# Refining a minibinder against a pectate lyase-like protein

The target is a parallel beta helix pectate lyase-like protein from Collimonas sp. PA-H2.

Target sequence: MTIHAGWRGVVMGGGGNVLRDSTIDVDGHTAVYMYGPGSIIENNTIIIHRNGDAKPFDAAIKLRDAHGAVVRNNRIIYKGGWLGKAPAAVNLLDSTDVLIEGNTVENFDKLVRINGDSKYAEKDNSLK

Starting minibinder sequence: MELTLEEARELLERAAEAAKKGDSKAVVEALVDILKNLKIPVGEDSEDKFMEFIFQLTKEYNINLQLDMRVKDGFLNIGVFSAKVPPRQ

Predicted structure:
């Protein structure tokens, strides 16, 4: 996969979607929108190039109704400004039984922000 | 050729009514046509409304959908990688 100028990300809805082994490099503050249960996001490099103006609710990966989702072994990088950090790498909205493990996250204030009825487990993630 | 989100909702609802006669393929085909003709200007408010439309659409009509989004001439250009009715659960 290559860097695409003007790319605003990918949306996968309906559940059971798999995004793996990809490089997703976007101009916005969100690279992946994943809707519905049983989805897998693994072994990706996700790059956010949007400089400044990140809002408190922005996240590189947005999960919604994503019960049982797995976010594993991704490298998630915010390149929007070396003086500041993006708010979160992953946002959960109404998503339970989520596993977030083995991710390397760079230049975000937090790994996970939760909203609604959300619950997750995290293991072996790096935030720097 | 150019559709607003409100017009897109109306067209999809009509396709869904027709599909109650057992033709779920017609709903998916209508959806793909609608996505090709959507006119979504770049901007936080309109992009957020589009995301909500996609969420409700995939949930309401039980459609598996995979899209990419790019900017072209000040508008979102939607590429449809997959659109189908998943197996019943």
């Amino acid at each position: 996969m290559t860097i695409h100028a003007g790319w605003r990300g990918v949306v996968m809805g309906g559940g059971g979607n798999v995004l793996r082994d990809s490089t997703i490099d976007v101009d916005g503050h969100t690279a992946v929108y994943m809707y519905g249960p049983g989805s897998i996001i693994e072994n990706n490099t996700i790059i956010i190039h949007r400089n400044g103006d990140a809002k408190p609710f922005d996240a590189a990966i947005k999960l919604r109704d994503a019960h049982g989702a797995v976010v594993r072994n991704n490298r998630i990088i915010y390149k929007g400004g070396w003086l500041g950090k993006a708010p979160a790498a992953v946002n959960l909205l109404d998503s339970t039984d989520v596993l977030i493990e083995g991710n390397t996250v760079e230049n975000f204030d937090k790994l996970v922000r939760i909203n609604g009825d959300s619950k997750y487990a995290e293991k072996d993630n790096s935030l720097k | 050729m150019e559709l607003t989100l409100e017009e897109a909702r109306e067209l999809l609802e009509r396709a869904a009514e027709a599909a109650k006669k057992g033709d779920s393929k017609a709903v998916v085909e209508a959806l793909v046509d609608i996505l090709k003709n959507l006119k979504i200007p770049v901007g936080e408010d309109s992009e957020d409304k589009f995301m909500e439309f996609i969420f409700q659409l995939t949930k309401e009509y039980n459609i598996n959908l995979q899209l990419d989004m790019r900017v072209k001439d000040g508008f979102l250009n939607i590429g449809v990688f997959s659109a189908k009715v998943p197996p019943r659960q």

All structures and binding outcomes here are computed predictions, with no measured affinities behind them.

## Round 1: Phe55His and Met69Leu

With Phe55His and Met69Leu, the binder scores far below the starting design. In helix 3, His55 still rests against target Tyr35 and Arg64, and hydrogen-bonds to Asp65 where phenylalanine packed against it. In strand 2, Leu69 loses methionine's contact with target Tyr33 and its backbone hydrogen bond to Arg8. Branched leucine may lack the necessary reach, though either substitution could be responsible.

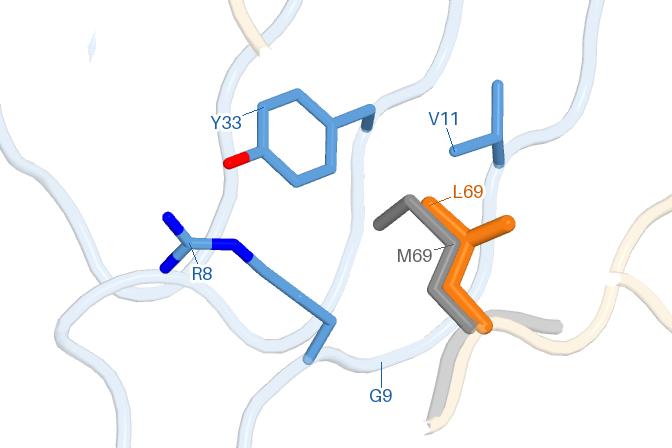
Met69Leu is shown with the old side chain in gray, the new one in orange, and target Arg8, Gly9, Val11 and Tyr33 in blue. Throughout, dashed lines are the polar contacts of just the one model drawn; the description keeps to bonds found in a majority of the models.

## Round 2: Phe55His and Arg88Tyr

Pairing Phe55His with Arg88Tyr makes predicted binding much weaker than for the current lead, still the starting design. His55 again hydrogen-bonds to target Asp65. In a binder loop, Tyr88 bonds to the backbone of target Gly15, whereas arginine had no stable partner. Added hydrogen bonds do not guarantee a gain.

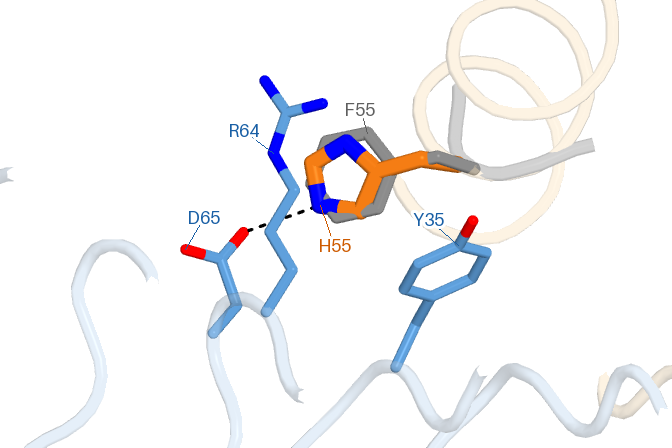
Phe55His is shown beside target Tyr35, Arg64 and Asp65.

## Round 3: Glu47Arg and Arg70Glu

The charge reversals Glu47Arg and Arg70Glu score far below the current lead. Originally, Glu47 in helix 3 forms a salt bridge with target Arg8, and Arg70 in strand 2 lies against target Trp7. The variant cannot be placed reliably, so repulsion between binder Arg47 and target Arg8 is only a possible cause.

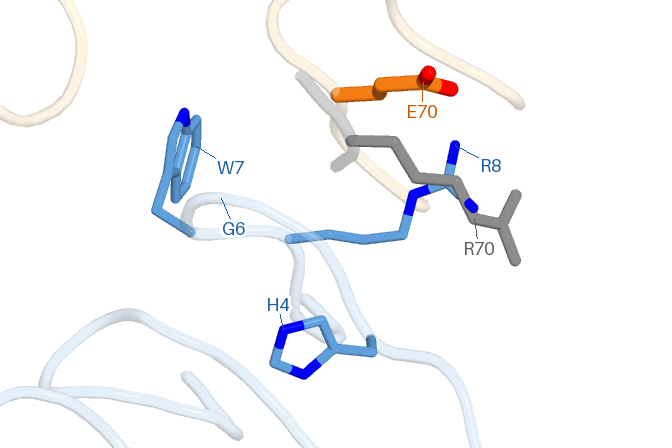
Arg70Glu appears with target His4, Gly6, Trp7 and Arg8.

## Round 4: Val71Glu

Val71Glu leaves predicted binding about the same and is not kept. Either residue at this strand 2 position touches target Arg8 and makes a backbone hydrogen bond with Gly6. Nearby, binder Asp68 gains contact with target Trp7. The tolerance may reflect a main-chain bond that either amino acid can supply.

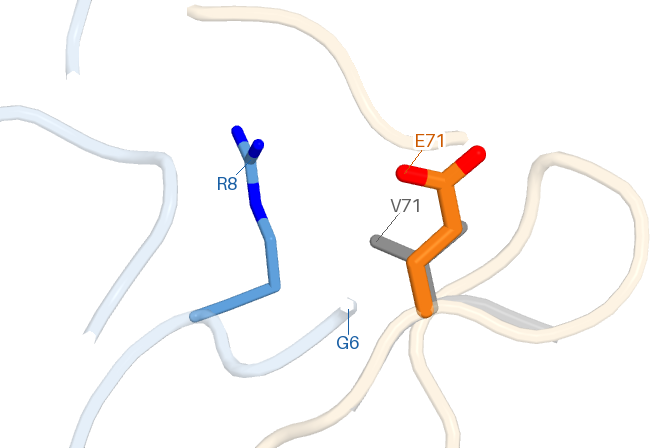
Val71Glu sits next to target Gly6 and Arg8.

## Round 5: Glu47Asp and Arg70Lys

Glu47Asp and Arg70Lys together score far below the current lead. Asp47 preserves the salt bridge to target Arg8, but Lys70 contacts target Ala5 instead of Trp7. Binder Met69 and Val71 lose their packing against target Tyr33 and Arg8, respectively, while the bridge to target Lys55 passes from binder Glu44 to Asp45. Both charges are conserved, which suggests that side-chain shape matters.

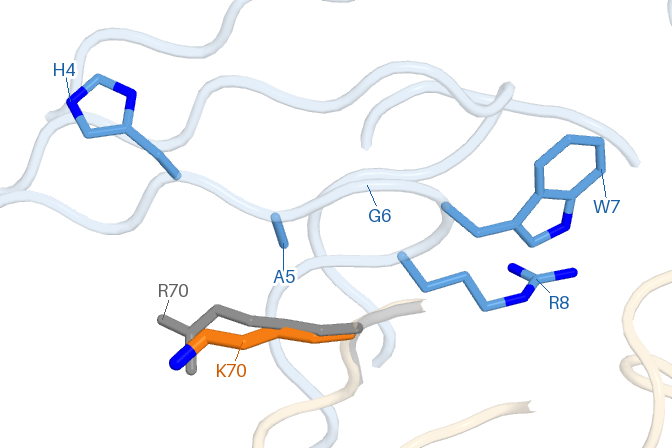
Arg70Lys is drawn along the target stretch from His4 to Arg8.

## Round 6: Phe55Met and Arg70Asn

Combining Phe55Met with Arg70Asn gives much weaker predicted binding. In the current lead, Phe55 lies against target Tyr35, Arg64 and Asp65, and Arg70 against Trp7. Losing a broad, flat group beside each target aromatic ring could be costly, but the variant's position is too uncertain to confirm this.

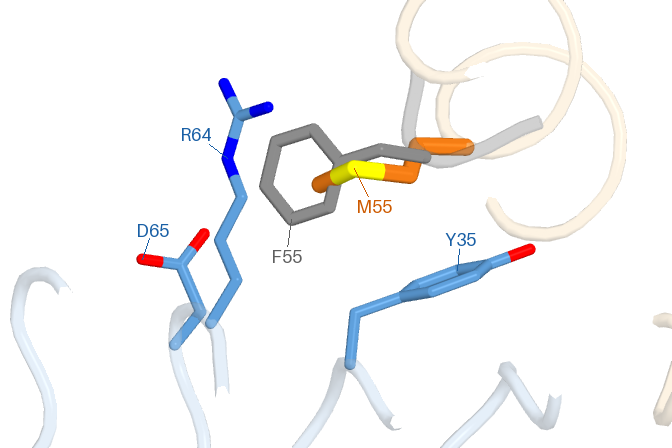
Phe55Met is shown with target Tyr35, Arg64 and Asp65.

## Round 7: Arg70Leu

On its own, Arg70Leu scores far below the current lead. Like lysine, leucine leaves target Trp7 for Ala5, and binder Met69 and Val71 again lose their packing against target Tyr33 and Arg8. Binder Glu44 also loses its salt bridge to target Lys55. New contacts with Trp7 from binder Glu47 and Leu76 do not compensate. This isolates Arg70 as important, probably because its flat, charged guanidinium group suits the tryptophan ring.

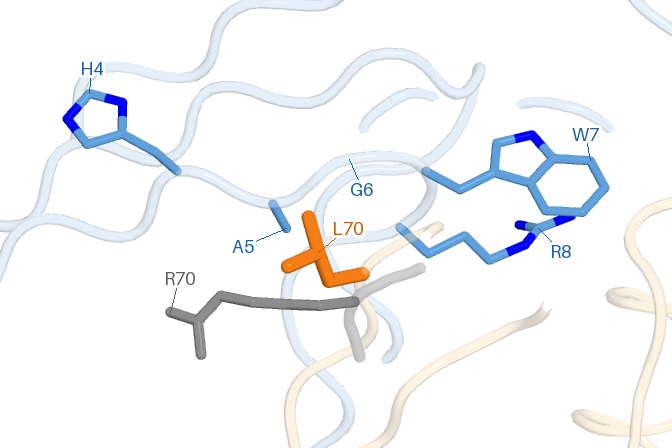
Arg70Leu appears beside target residues including Ala5, Trp7 and Arg8.

## Round 8: Met51Pro

Met51Pro scores about level with the current lead, which stays in place. In helix 3, methionine touches target Val11 and Tyr33; proline keeps Tyr33 and adds a backbone hydrogen bond to Tyr35. Binder Ile54 now meets target Val11, Met69 packs against target Gly9, and the backbone of Glu47 bonds to target Tyr33. These gains may be cancelled by the loss of the salt bridges from binder Glu44 and Glu47.

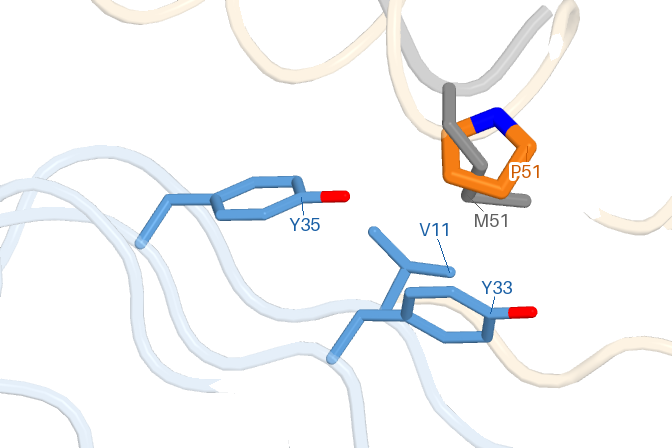
Met51Pro is drawn with target Val11, Tyr33 and Tyr35.

## Round 9: Lys59Asn and Leu76Met

With Lys59Asn and Leu76Met, predicted binding is far weaker. Lys59 in helix 3 originally pairs with target Asp65, while Leu76 in strand 3 touches target Arg8. Neutral asparagine cannot form that salt bridge, a plausible cost, but there is no dependable model of the complex and neither substitution is tested alone.

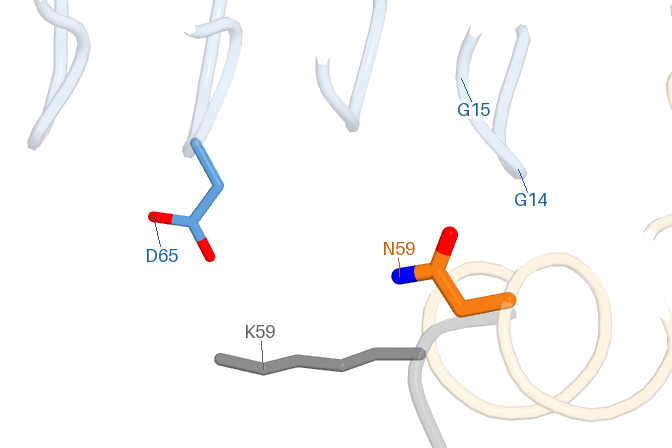
Lys59Asn is shown near target Gly14, Gly15 and Asp65.

## Round 10: Gln66Asp

The single substitution Gln66Asp scores far below the current lead. From strand 2, glutamine lies against target Met12 and hydrogen-bonds to Asn17. The variant's contacts are unresolved, but aspartate is shorter, charged and has no side-chain hydrogen-bond donor, so it may serve both partners poorly.

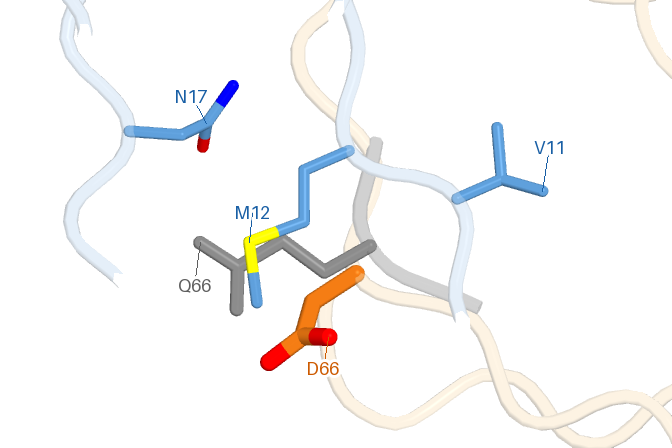
Gln66Asp, with the variant laid onto the earlier design's pose, appears beside target Val11, Met12 and Asn17.

## Round 11: Leu65Phe and Gln66Glu

Leu65Phe plus Gln66Glu yields much weaker predicted binding, with no trustworthy placement on the target. In the current lead, Leu65 in strand 2 pairs its backbone with target Gly13. Glutamate matches glutamine's length, so the result fits a preference for a neutral amide near target Met12 and Asn17, although the bulkier Phe65 could also be responsible.

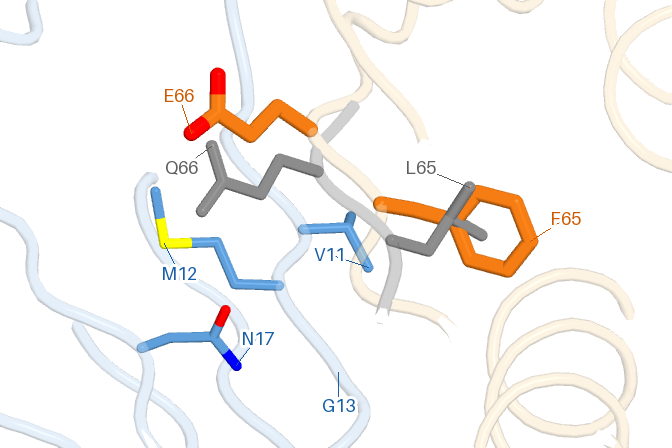
Gln66Glu and Leu65Phe are drawn with target Val11, Met12, Gly13 and Asn17.

## Round 12: Glu44Asp and Ile54Arg

A variant carrying Glu44Asp and Ile54Arg scores far below the current lead. The binder's loop residue Glu44 normally bridges to target Lys55, while Ile54 in helix 3 only grazes target Val11 and Tyr35. A long, charged arginine may fit badly there, or aspartate may fall short of its partner; the modelled arrangement is too uncertain to tell.

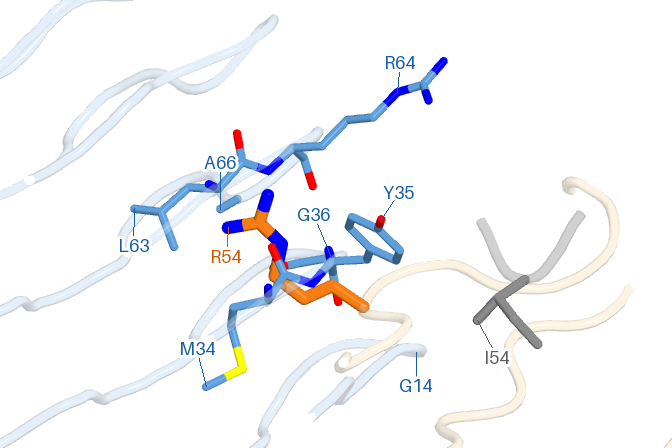
Ile54Arg, superimposed on the earlier design's pose, is shown near target Gly14, Tyr35 and Arg64.

## Round 13: Phe55Tyr

Phe55Tyr scores below the current lead, though less severely than the earlier losses. Tyrosine retains the packing against target Tyr35, Arg64 and Asp65 and adds a hydrogen bond to Asp65. The contacts alone do not explain the drop. Perhaps the new bond fails to repay the cost of stripping water from the hydroxyl.

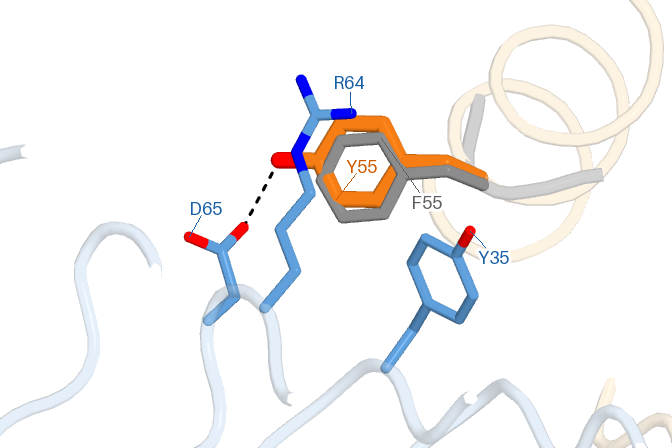
Phe55Tyr sits among target Tyr35, Arg64 and Asp65.

## Round 14: Glu47Asp and Glu52Val

After Glu47Asp and Glu52Val, predicted binding is far weaker. These helix 3 glutamates originally form salt bridges with target Arg8 and Arg64, respectively. Aspartate shortens one acid and valine removes the other, which could loosen the helix's hold, but the new contacts cannot be read reliably.

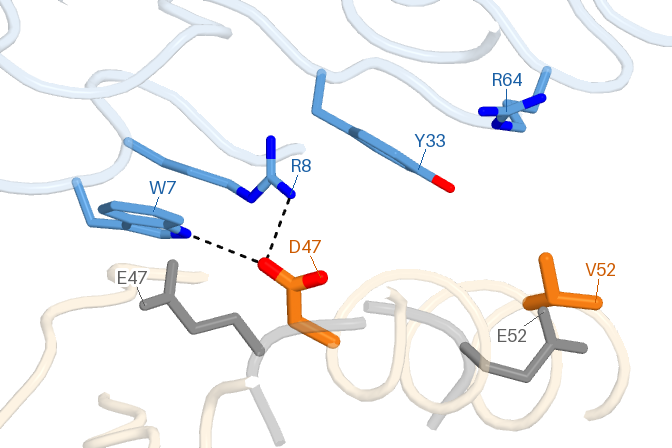
Glu47Asp and Glu52Val appear with target Trp7, Arg8, Tyr33 and Arg64.

## Round 15: Met51Ala

Met51Ala scores above the starting design and becomes the current lead. Where methionine touched target Val11 and Tyr33, alanine touches Tyr33 and Tyr35, and its backbone hydrogen-bonds to Tyr35. Binder Asp48 gains a hydrogen bond to target Tyr33 and a salt bridge to Lys62, although it also approaches the like charge of target Asp58.

A smaller side chain plausibly lets helix 3 settle closer to the tyrosines. Proline also allows the Tyr35 bond but sacrifices existing salt bridges, which alanine preserves.

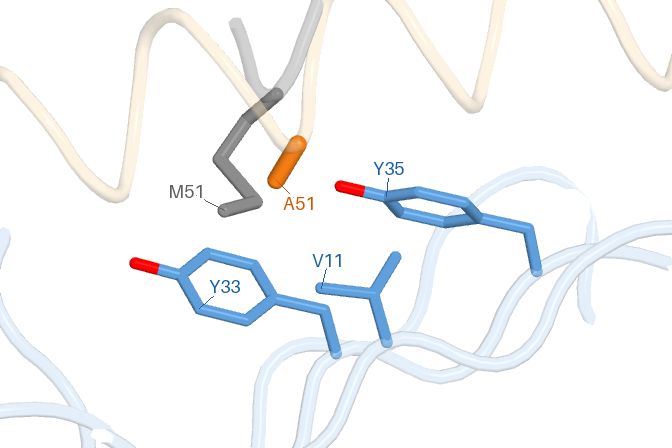
Met51Ala is shown against target Val11, Tyr33 and Tyr35.

## Round 16: Ser46Ile and Phe81Leu

Adding Ser46Ile and Phe81Leu to the Ala51 design makes predicted binding stronger, and both are carried forward. Position 46 in helix 3 has no persistent target contact before or after. In strand 3, Leu81 just brushes target Val10, where phenylalanine had no stable contact, and binder Leu76 leaves target Arg8. These contacts do not account for the gain, and neither substitution can be credited alone.

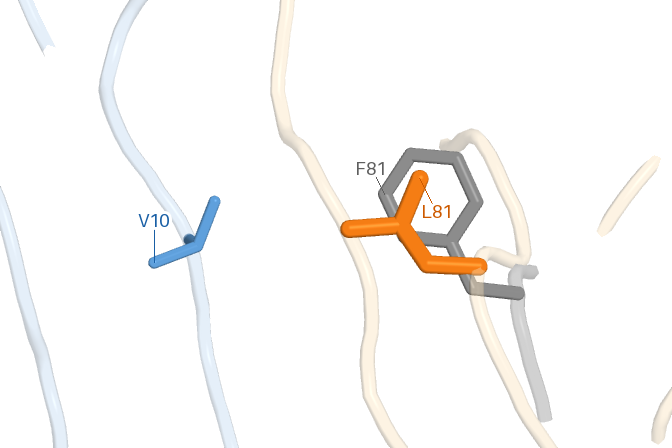
Phe81Leu is drawn beside target Val10.

## Round 17: Phe55His

Phe55His, made alone on the current lead, scores about the same and is not adopted. Histidine keeps the packing against target Tyr35, Arg64 and Asp65 and hydrogen-bonds to Asp65. Binder Thr58 gains a bond to the backbone of target Gly14, while Ala51 loses its bond to target Tyr35. The large losses in rounds 1 and 2 may therefore reflect the accompanying substitutions or the earlier background.

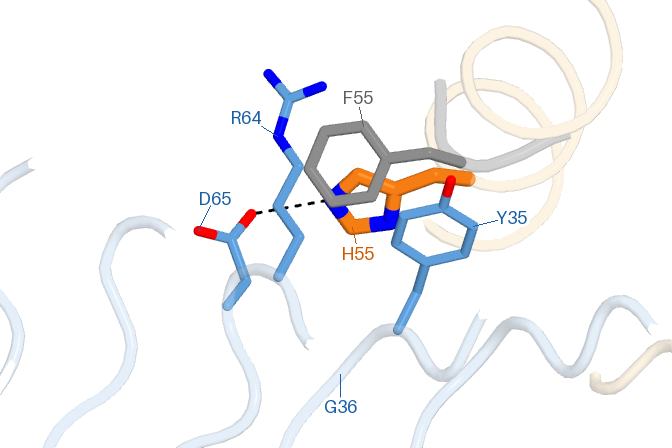
Phe55His appears with target Tyr35, Gly36, Arg64 and Asp65.

## The final design and what the target favors

The best design is the one from round 16. It carries Ser46Ile, Met51Ala and Phe81Leu, scores far above the start, and has a confidently modelled interface.

Final sequence: MELTLEEARELLERAAEAAKKGDSKAVVEALVDILKNLKIPVGEDIEDKFAEFIFQLTKEYNINLQLDMRVKDGFLNIGVLSAKVPPRQ

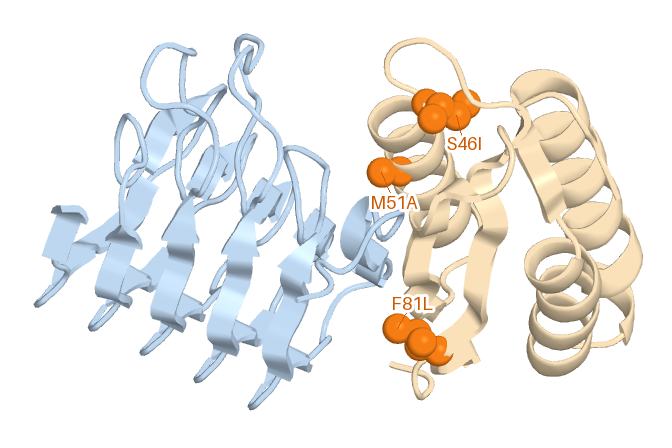
The whole final complex shows the target in pale blue, the binder in pale orange, and side chains that differ from the start as orange spheres.

The predictions favor a binder whose strand 2 pairs with the target backbone between Gly6 and Gly13, through Leu65, Leu67, Met69 and Val71. Along that strand, the clearest preferences are a neutral glutamine at 66, for target Met12 and Asn17, and an arginine at 70, for target Trp7. Methionine at 69 reaches target Tyr33 and seems worth keeping, while position 71 accepts valine or glutamate.

On helix 3, they favor a small alanine at 51 against target Tyr33 and Tyr35. Position 55 suits a flat ring beside target Tyr35 and Arg64: phenylalanine, or histidine in the final background. Complementary charges surround these contacts, with binder Glu44 and Asp45 facing target Lys55, and binder Glu47, Asp48, Glu52 and Lys59 meeting target Arg8, Lys62, Arg64 and Asp65, respectively. No single substitution isolates the value of these bridges, and Ile46 and Leu81 are supported only as a pair.

The predictions argue against an acid at binder position 66, replacing Arg70, or placing tyrosine at 55, and they give no reason to assume that an extra hydrogen bond or a conserved charge makes a substitution safe.